Client: What is the target?

Consultant: A PH domain-containing protein from Dermacoccus, possibly just one domain of it. The site spans strands and loops, mixing aspartates and threonines with a few hydrophobic residues.

Client: The target sequence is MALINALTGNASLMKEEKAREQYGPWLLENERLEGAFELVLDSFCLTNLRLIALDREGPVNPKVDARSIPLASIVDVTARTAGIGIDDSDLTVTYITSPRLRAHTVEYSTMTFTFNKSFDIAGLYRHLMTIAQRNYASLNDA

The starting binder, an 82-residue helical minibinder, is MTYSERVAELAREVLEQSDEDFARGLAAFMRSGEFTKEGAYDRLKTVLKARRKALDRGAPPELRESVDRKYRLAREAYDKLQ

The predicted pose of the binder on its target:
């Protein structure tokens, strides 16, 4: 919670009670929920271990698809703003999907999150980029 | 076909449609009995997926602008029901 506390006051931070209700069932034993974020339609959370994205099959449908990105696999973050009308923003996380993070040849994937115009993405970008920078430095240590 | 697979297929169609064909389909949807919170949610989800695909592929500016226009239309339709 310490790092997410720097985002306190951001309008799109999910309230703690709601975040625990939504994400609690998906947490591993001893995993800590650090914070959750409302997107245009869906949400995602950060824990001490990973990013968890929930993808709902409708506005009230209980069926969800839960996808995880280990924090240690994140290597880049890109922020993009919408140029016309609604000030929706995107954050794209680039992460390694291959089984050995230090392999000579690695595979990457991306996941993109679209935020409502009320959300100031700068703090979240800095937080995720801090993680990515540490991972990048760690992977290049010999 | 799962829900996620159907959304992905429809997202591909959004990317391939002309702006005119997309707008026509959205207008027909909005006149139909399927213009509900659930229906508008599904359409917006499909267009968001298309927009994500365009961003992930590094699509040319013309395609990105087209998808942004489609997103705005679907978002406005969705917002009317909130």
């Amino acid at each position: 919670m310490a790092l997410i506390n720097a985002l306190t006051g951001n309008a799109s931070l999910m309230k703690e009670e709601k975040a625990r209700e939504q994400y609690g069932p998906w947490l591993l034993e001893n995993e800590r929920l650090e914070g959750a974020f409302e997107l245009v339609l869906d949400s995602f959370c950060l824990t001490n271990l990973r990013l968890i994205a929930l993808d709902r099959e409708g506005p009230v449908n209980p069926k969800v698809d839960a996808r995880s990105i280990p924090l240690a696999s994140i290597v880049d973050v890109t922020a993009r703003t919408a140029g016309i009308g609604i000030d929706d923003s995107d954050l794209t996380v680039t992460y390694i999907t291959s089984p050995r993070l230090r392999a000579h040849t690695v595979e990457y994937s991306t996941m993109t999150f679209t935020f409502n115009k009320s959300f100031d993405i700068a703090g979240l970008y800095r937080h995720l980029m801090t993680i990515a920078q540490r991972n990048y430095a760690s992977l290049n240590d010999a | 076909m799962t829900y996620s697979e159907r959304v992905a297929e429809l997202a591909r169609e959004v990317l391939e449609q002309s702006d005119e064909d997309f707008a026509r389909g959205l207008a027909a949807f909005m006149r139909s009995g399927e213009f509900t919170k659930e229906g508008a949610y599904d359409r917006l989800k499909t267009v968001l997926k298309a927009r994500r695909k365009a961003l992930d592929r590094g699509a040319p500016p013309e395609l990105r602008e087209s998808v942004d226009r489609k997103y705005r239309l679907a978002r406005e339709a969705y917002d009317k029901l909130q």

How do they meet?

Consultant: Every structure and binding effect here is computed, not measured. Binder helix 3 runs across target L41, P59, D90 and T112, while helix 4 reaches target V40 and D88. Each candidate modifies the running best and is compared with it.

Client: Rate K37→L, A54→V and R57→Q as modifications to the binder.

Consultant: Beneficial, by prediction, so this becomes the running best. Binder K37 only grazes target P59, whereas leucine packs against it, a plausible hydrophobic gain. Positions 54 and 57 make no lasting contact before or after, though their contribution cannot be excluded.

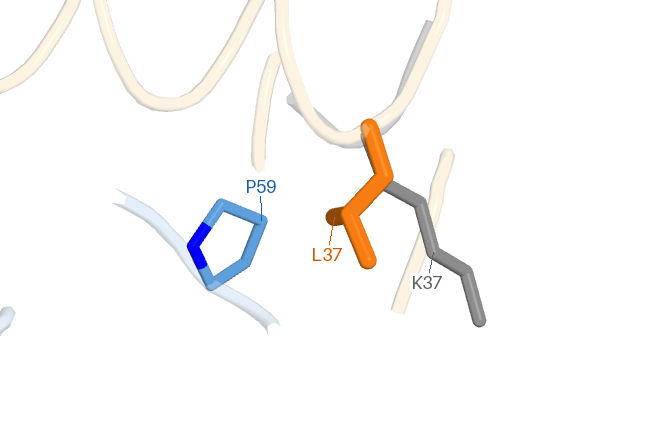
K37→L beside target P59, with the old side chain gray, the new one orange and target residues blue. In every panel, a dashed line is a polar contact in that particular model; a bond that most other predictions lack is treated as absent in the text.

Client: Say whether Y3→R, R51→Q and R75→Y raise binding.

Consultant: They don't; predicted binding falls sharply, and no reliable pose emerges. Originally, binder Y3 rests on target E57, while R51 and R75 form salt bridges with target D90 and D88. Removing both charges opposite these aspartates may be the cost.

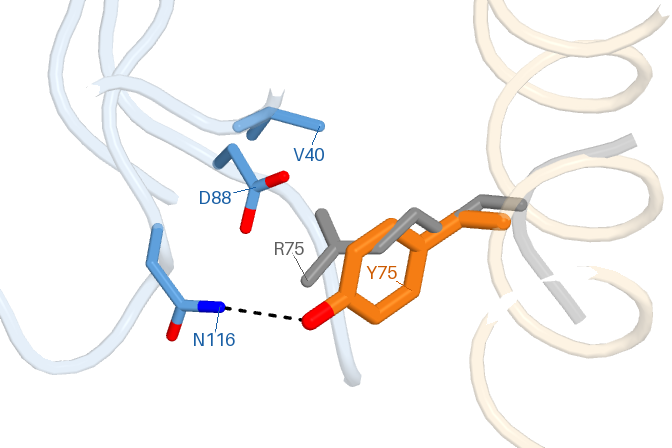
R75→Y with target V40, D88 and N116.

Client: How would binding shift with E38→Q, L55→M and R75→Q?

Consultant: It would likely weaken. Binder Q38 trades packing on target P59 for a hydrogen bond to E57's backbone, and M55 still lies against target R80 and D90. The likeliest loss is at Q75, which gives up arginine's hold on target V40, D88 and N116, merely brushing D88.

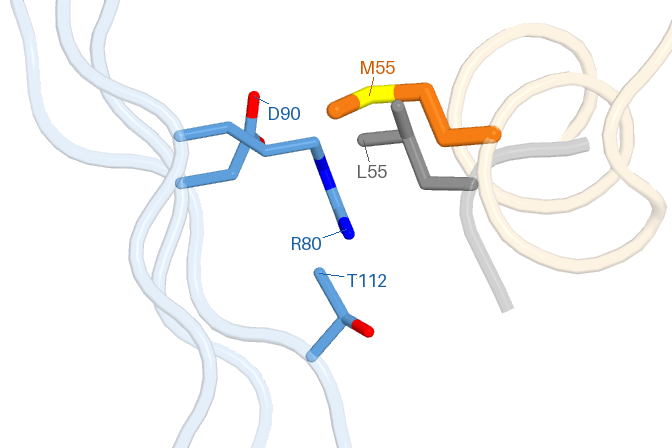
L55→M with target R80, D90 and T112.

Client: Does the binder do better with L44→I, R64→W and R75→V?

Consultant: No, far worse in the prediction. Binder I44 keeps target L41, and W64 newly meets target R80. But short, uncharged V75 loses all of arginine's contacts, and binder Y78 leaves target L41, which probably outweighs that gain.

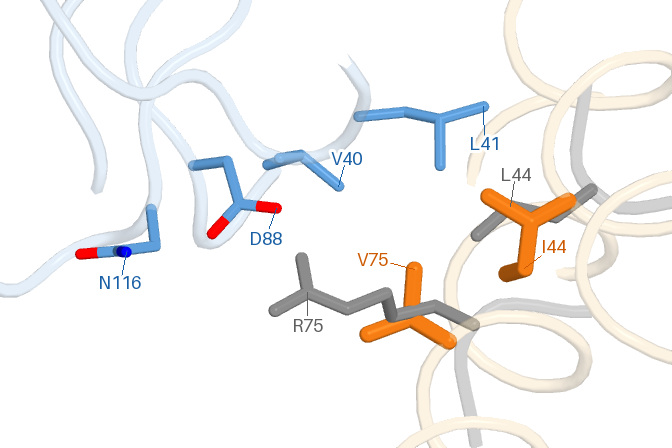
R75→V and L44→I with target V40, L41, D88 and N116.

Client: Do E38→H, L44→Y and R72→W affect binding at all?

Consultant: Yes, they are predicted to weaken it. Binder H38 and Y44 still pack on target P59 and L41. W72 swaps a salt bridge with target D87 for packing on I86, perhaps a poor exchange, and binder D56 loses its hydrogen bond to target T110.

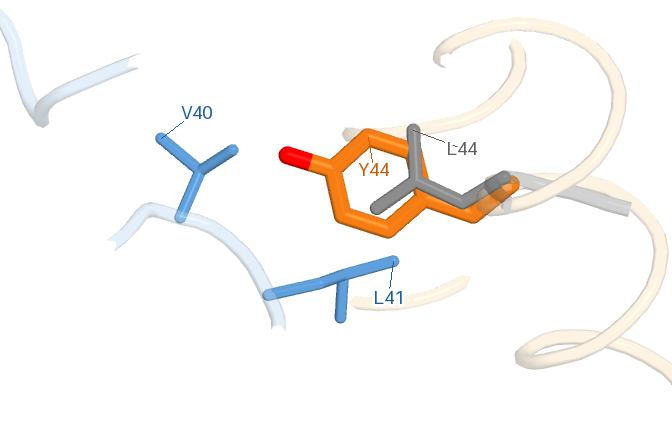
L44→Y with target V40 and L41.

Client: Rate E38→D, Y41→L and L44→G.

Consultant: Very harmful, most likely, with no dependable pose. In the running best, binder E38, Y41 and L44 together cover target L41, G58 and P59. Shrinking all three probably uncovers that patch, and glycine may also loosen the helix.

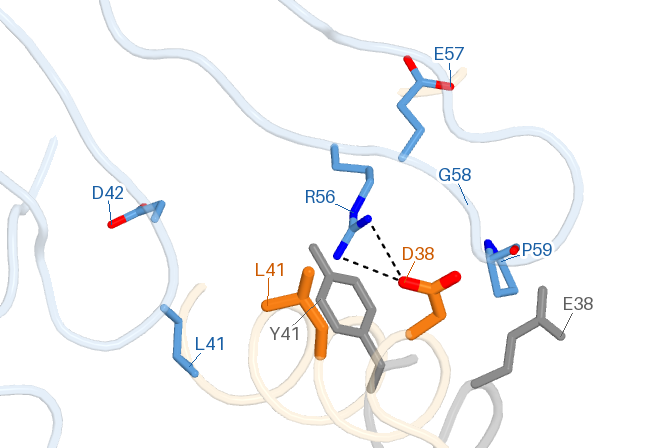
Y41→L and E38→D near target L41, D42, G58 and P59.

Client: Say whether S4→A and R52→H raise binding.

Consultant: They do in the prediction, and both are carried forward. Binder position 4 hardly reaches the target either way. H52 keeps arginine's packing on target T112 but hydrogen-bonds to T114 instead of T112's backbone. A compact polar ring may suit these threonines, and binder Y41 also gains a hydrogen bond to target D42.

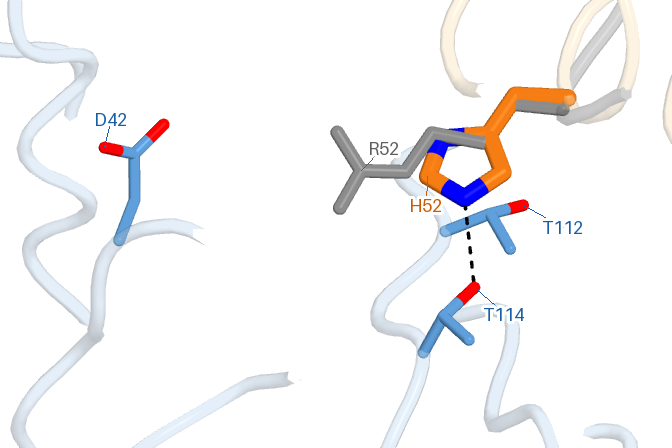
R52→H with target D42, T112 and T114.

Client: How would binding shift with R12→D, L55→M and D68→I?

Consultant: It would probably strengthen, making this the running best. Binder position 12 stays off the interface, M55 packs on target R80 as leucine does, and position 68 skims target R80 instead of I86. Binder R51 gains a hydrogen bond to target D88's backbone, but the contacts don't clearly explain the improvement.

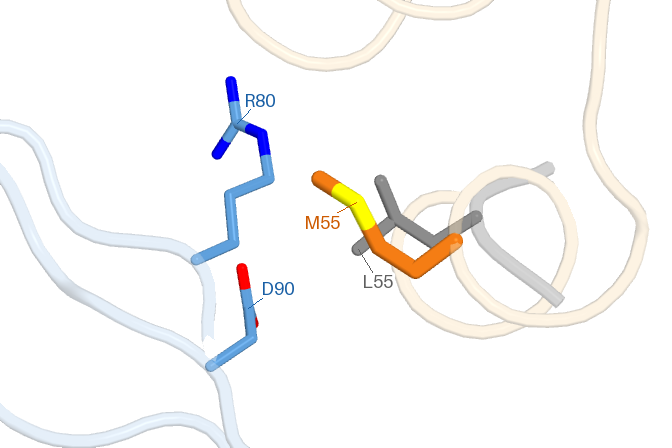
L55→M with target R80 and D90.

Client: Is binding better with L44→P, H52→F and D56→T?

Consultant: No, it is predicted to be much worse, without a trustworthy pose. Proline could disrupt helix 3 where binder L44 meets target L41. Phenylalanine cannot make histidine's hydrogen bond to target T114, and threonine may not reproduce aspartate's bonds to target T110 and T112.

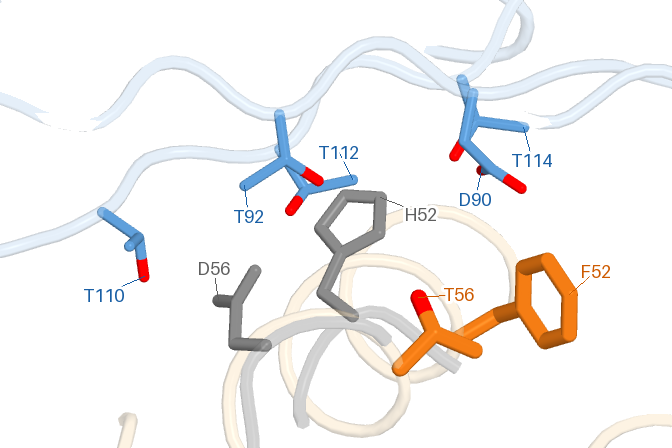
H52→F and D56→T, overlaid on the earlier pose, near target T110, T112 and T114.

Client: Do R51→D and D56→Y do anything to binding?

Consultant: Yes, they weaken it greatly in the model, and the pose becomes uncertain. Binder R51 pairs with target D90, so aspartate there would presumably be repelled. Tyrosine at 56 also replaces a small hydrogen-bond acceptor that serves two target threonines.

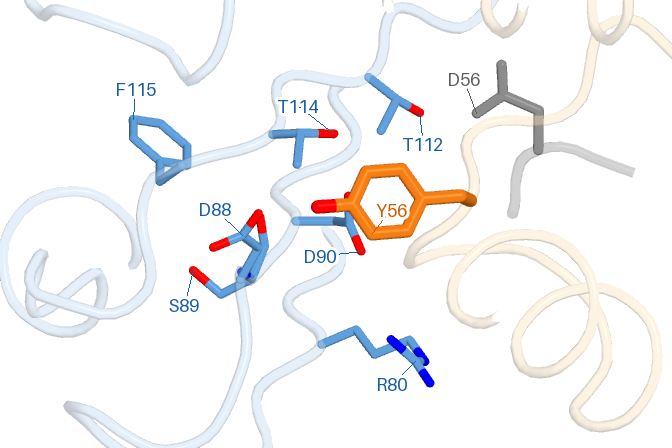
D56→Y, overlaid on the earlier pose, near target D90, T112 and T114.

Client: Rate R51→Y and D56→L.

Consultant: Harmful, most likely. Binder Y51 packs on and hydrogen-bonds to target D90 but cannot form a salt bridge. L56 touches target T92 and forfeits the hydrogen bonds to T110 and T112. Packing seems a poor replacement for these polar pairings.

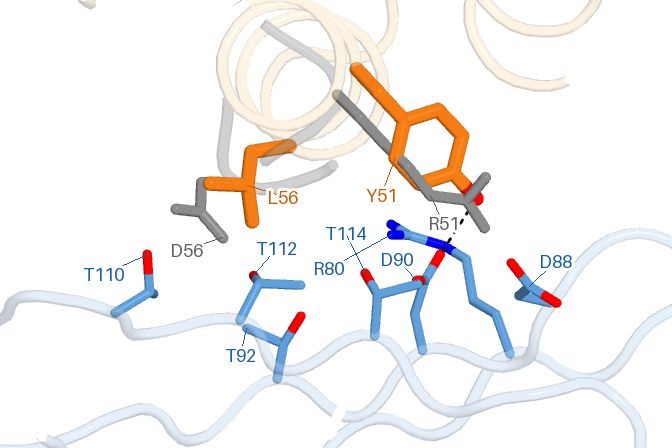
R51→Y and D56→L with target D90, T92, T110 and T112.

Client: Say whether R51→D and Y71→F raise binding.

Consultant: They don't; modelled binding drops steeply, leaving no convincing pose. Aspartate at binder position 51 again replaces the partner of target D90 with a like charge. Phenylalanine also lacks the hydroxyl that binder Y71 offers target D88, though that cost isn't isolated.

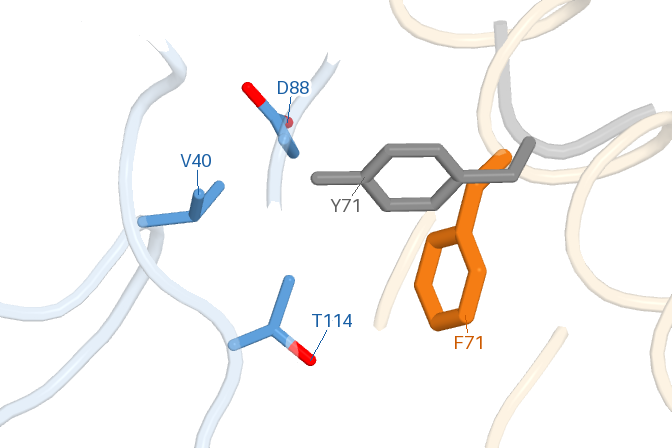
Y71→F, overlaid on the earlier pose, with target V40, D88 and T114.

Client: How would binding shift with Y3→K, E38→L and R75→Y?

Consultant: It would likely weaken. Binder K3 keeps target E57 and adds a hydrogen bond to its backbone, while L38 only brushes target G58 and P59. Y75 retains target V40 but loses the D88 salt bridge, suggesting that packing alone is not enough there.

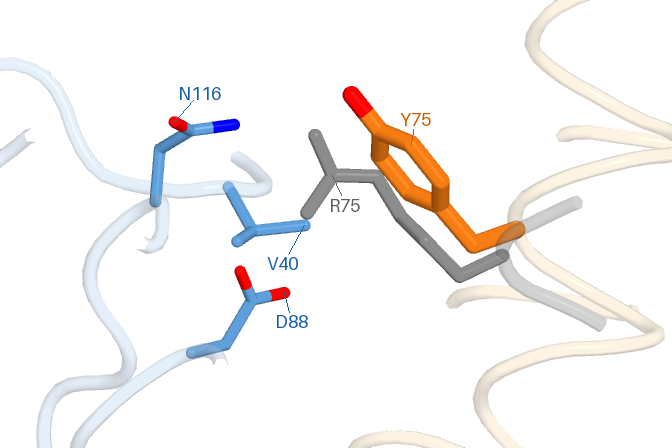
R75→Y with target V40, D88 and N116.

Client: Is binding better with L37→E, Y41→L and I68→F?

Consultant: No, far worse by prediction. Binder E37 lets go of target P59. L41 on the binder keeps only the target's L41, losing G58, P59 and hydrogen bonds to D42 and R56's backbone. Binder F68 settles against target R80, apparently too little compensation.

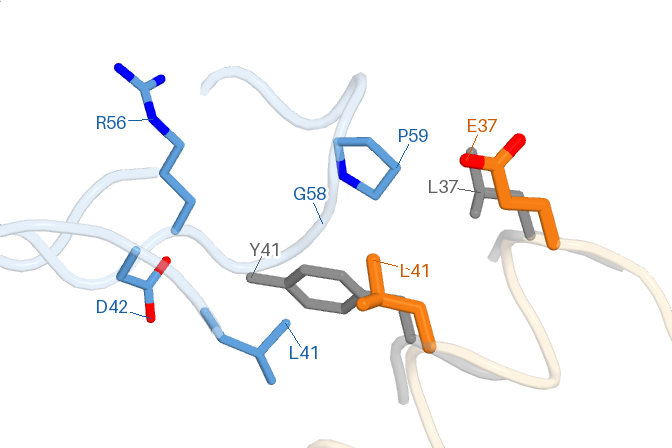
Y41→L and L37→E with target L41, D42, R56, G58 and P59.

Client: Do Y3→E and Y41→H do anything to binding?

Consultant: Not really; they are predicted to be neutral, so the running best stands. Binder E3 still packs on target E57 despite their like charges. H41 loses target L41 and both hydrogen bonds, and binder K45 loses its bridge to target D42. Yet histidine still covers target G58 and P59, which may be this position's main job.

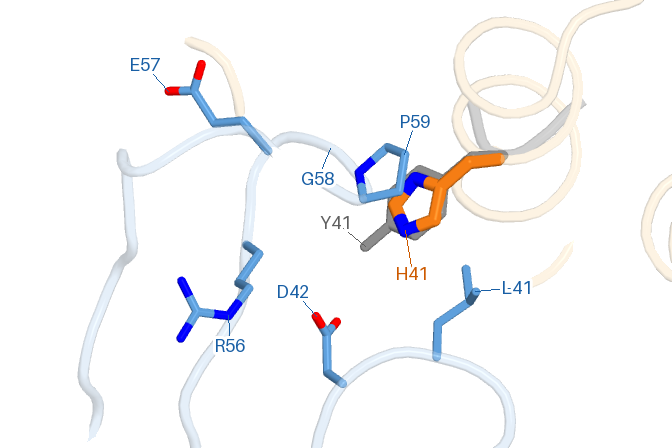
Y41→H near target L41, D42, G58 and P59.

Client: Rate E38→Q, L44→A and R72→E.

Consultant: Strongly harmful, most likely. Binder Q38 again shifts from target P59 to E57's backbone, and A44 scarcely reaches target L41. E72 gains contacts with target I86 and D87's backbone but turns the D87 salt bridge into a like-charge encounter. Lost packing and repulsion may both contribute.

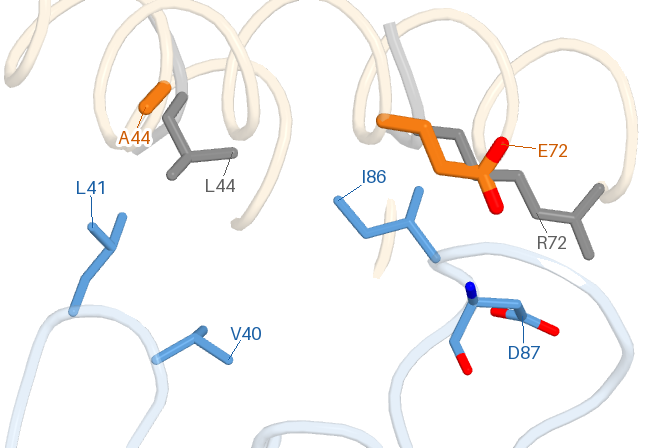
R72→E and L44→A with target V40, L41, I86 and D87.

Client: Say whether L48→Y, H52→Y and Y71→V raise binding.

Consultant: They don't; computed binding is far lower. Binder Y48 keeps target L41 and exchanges T114 for V40 and D88. Y52 bonds to target T114 but leaves T112, and V71 nearly loses target D88. Binder D56 loses both threonine hydrogen bonds, perhaps because the larger rings shift the helix.

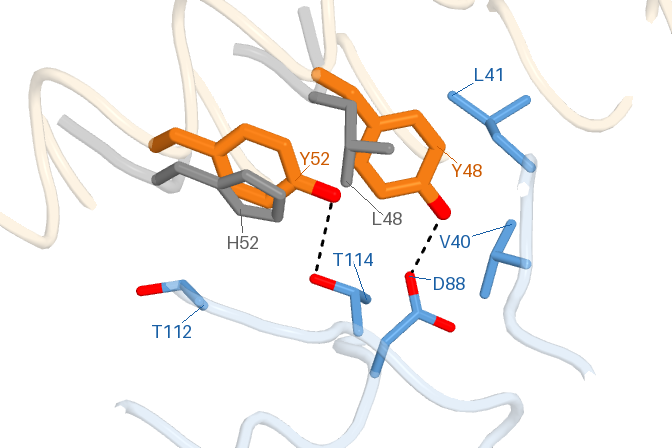
L48→Y and H52→Y with target V40, L41, D88, T112 and T114.

Client: Which design is best overall?

Consultant: The one carrying S4→A, R12→D, K37→L, R52→H, A54→V, L55→M, R57→Q and D68→I. It is predicted to bind far better than the start, with a confidently modelled interface.

Its sequence is MTYAERVAELADEVLEQSDEDFARGLAAFMRSGEFTLEGAYDRLKTVLKARHKVMDQGAPPELRESVIRKYRLAREAYDKLQ

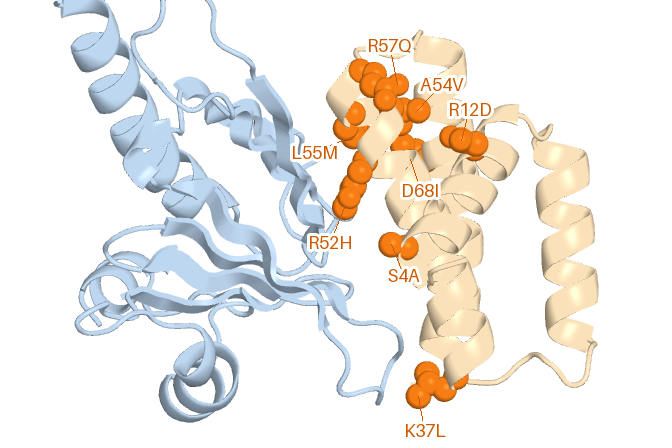
The final complex, with the target pale blue, the binder pale orange and side chains differing from the start as orange spheres.

Client: What does this target want from a binder?

Consultant: Substitutions come in groups, so single-position preferences are inferences. The predictions favor hydrophobic cover for target L41 and P59, with leucines at binder positions 37, 44 and 48 and a ring at 41, tyrosine or possibly histidine.

They also favor positive charges opposite the aspartates: binder R51 for target D90, R72 for D87, R75 for D88, and K45 for D42 and D55. Binder Y71 adds a hydrogen bond to target D88. Against target T110, T112 and T114, they favor compact polar side chains, binder H52 and D56.

They disfavor acids at binder positions 51 and 72, losing the charge at 75, tiny or helix-breaking residues at 44, leucine at 41, and bulkier replacements for L48, H52 and D56.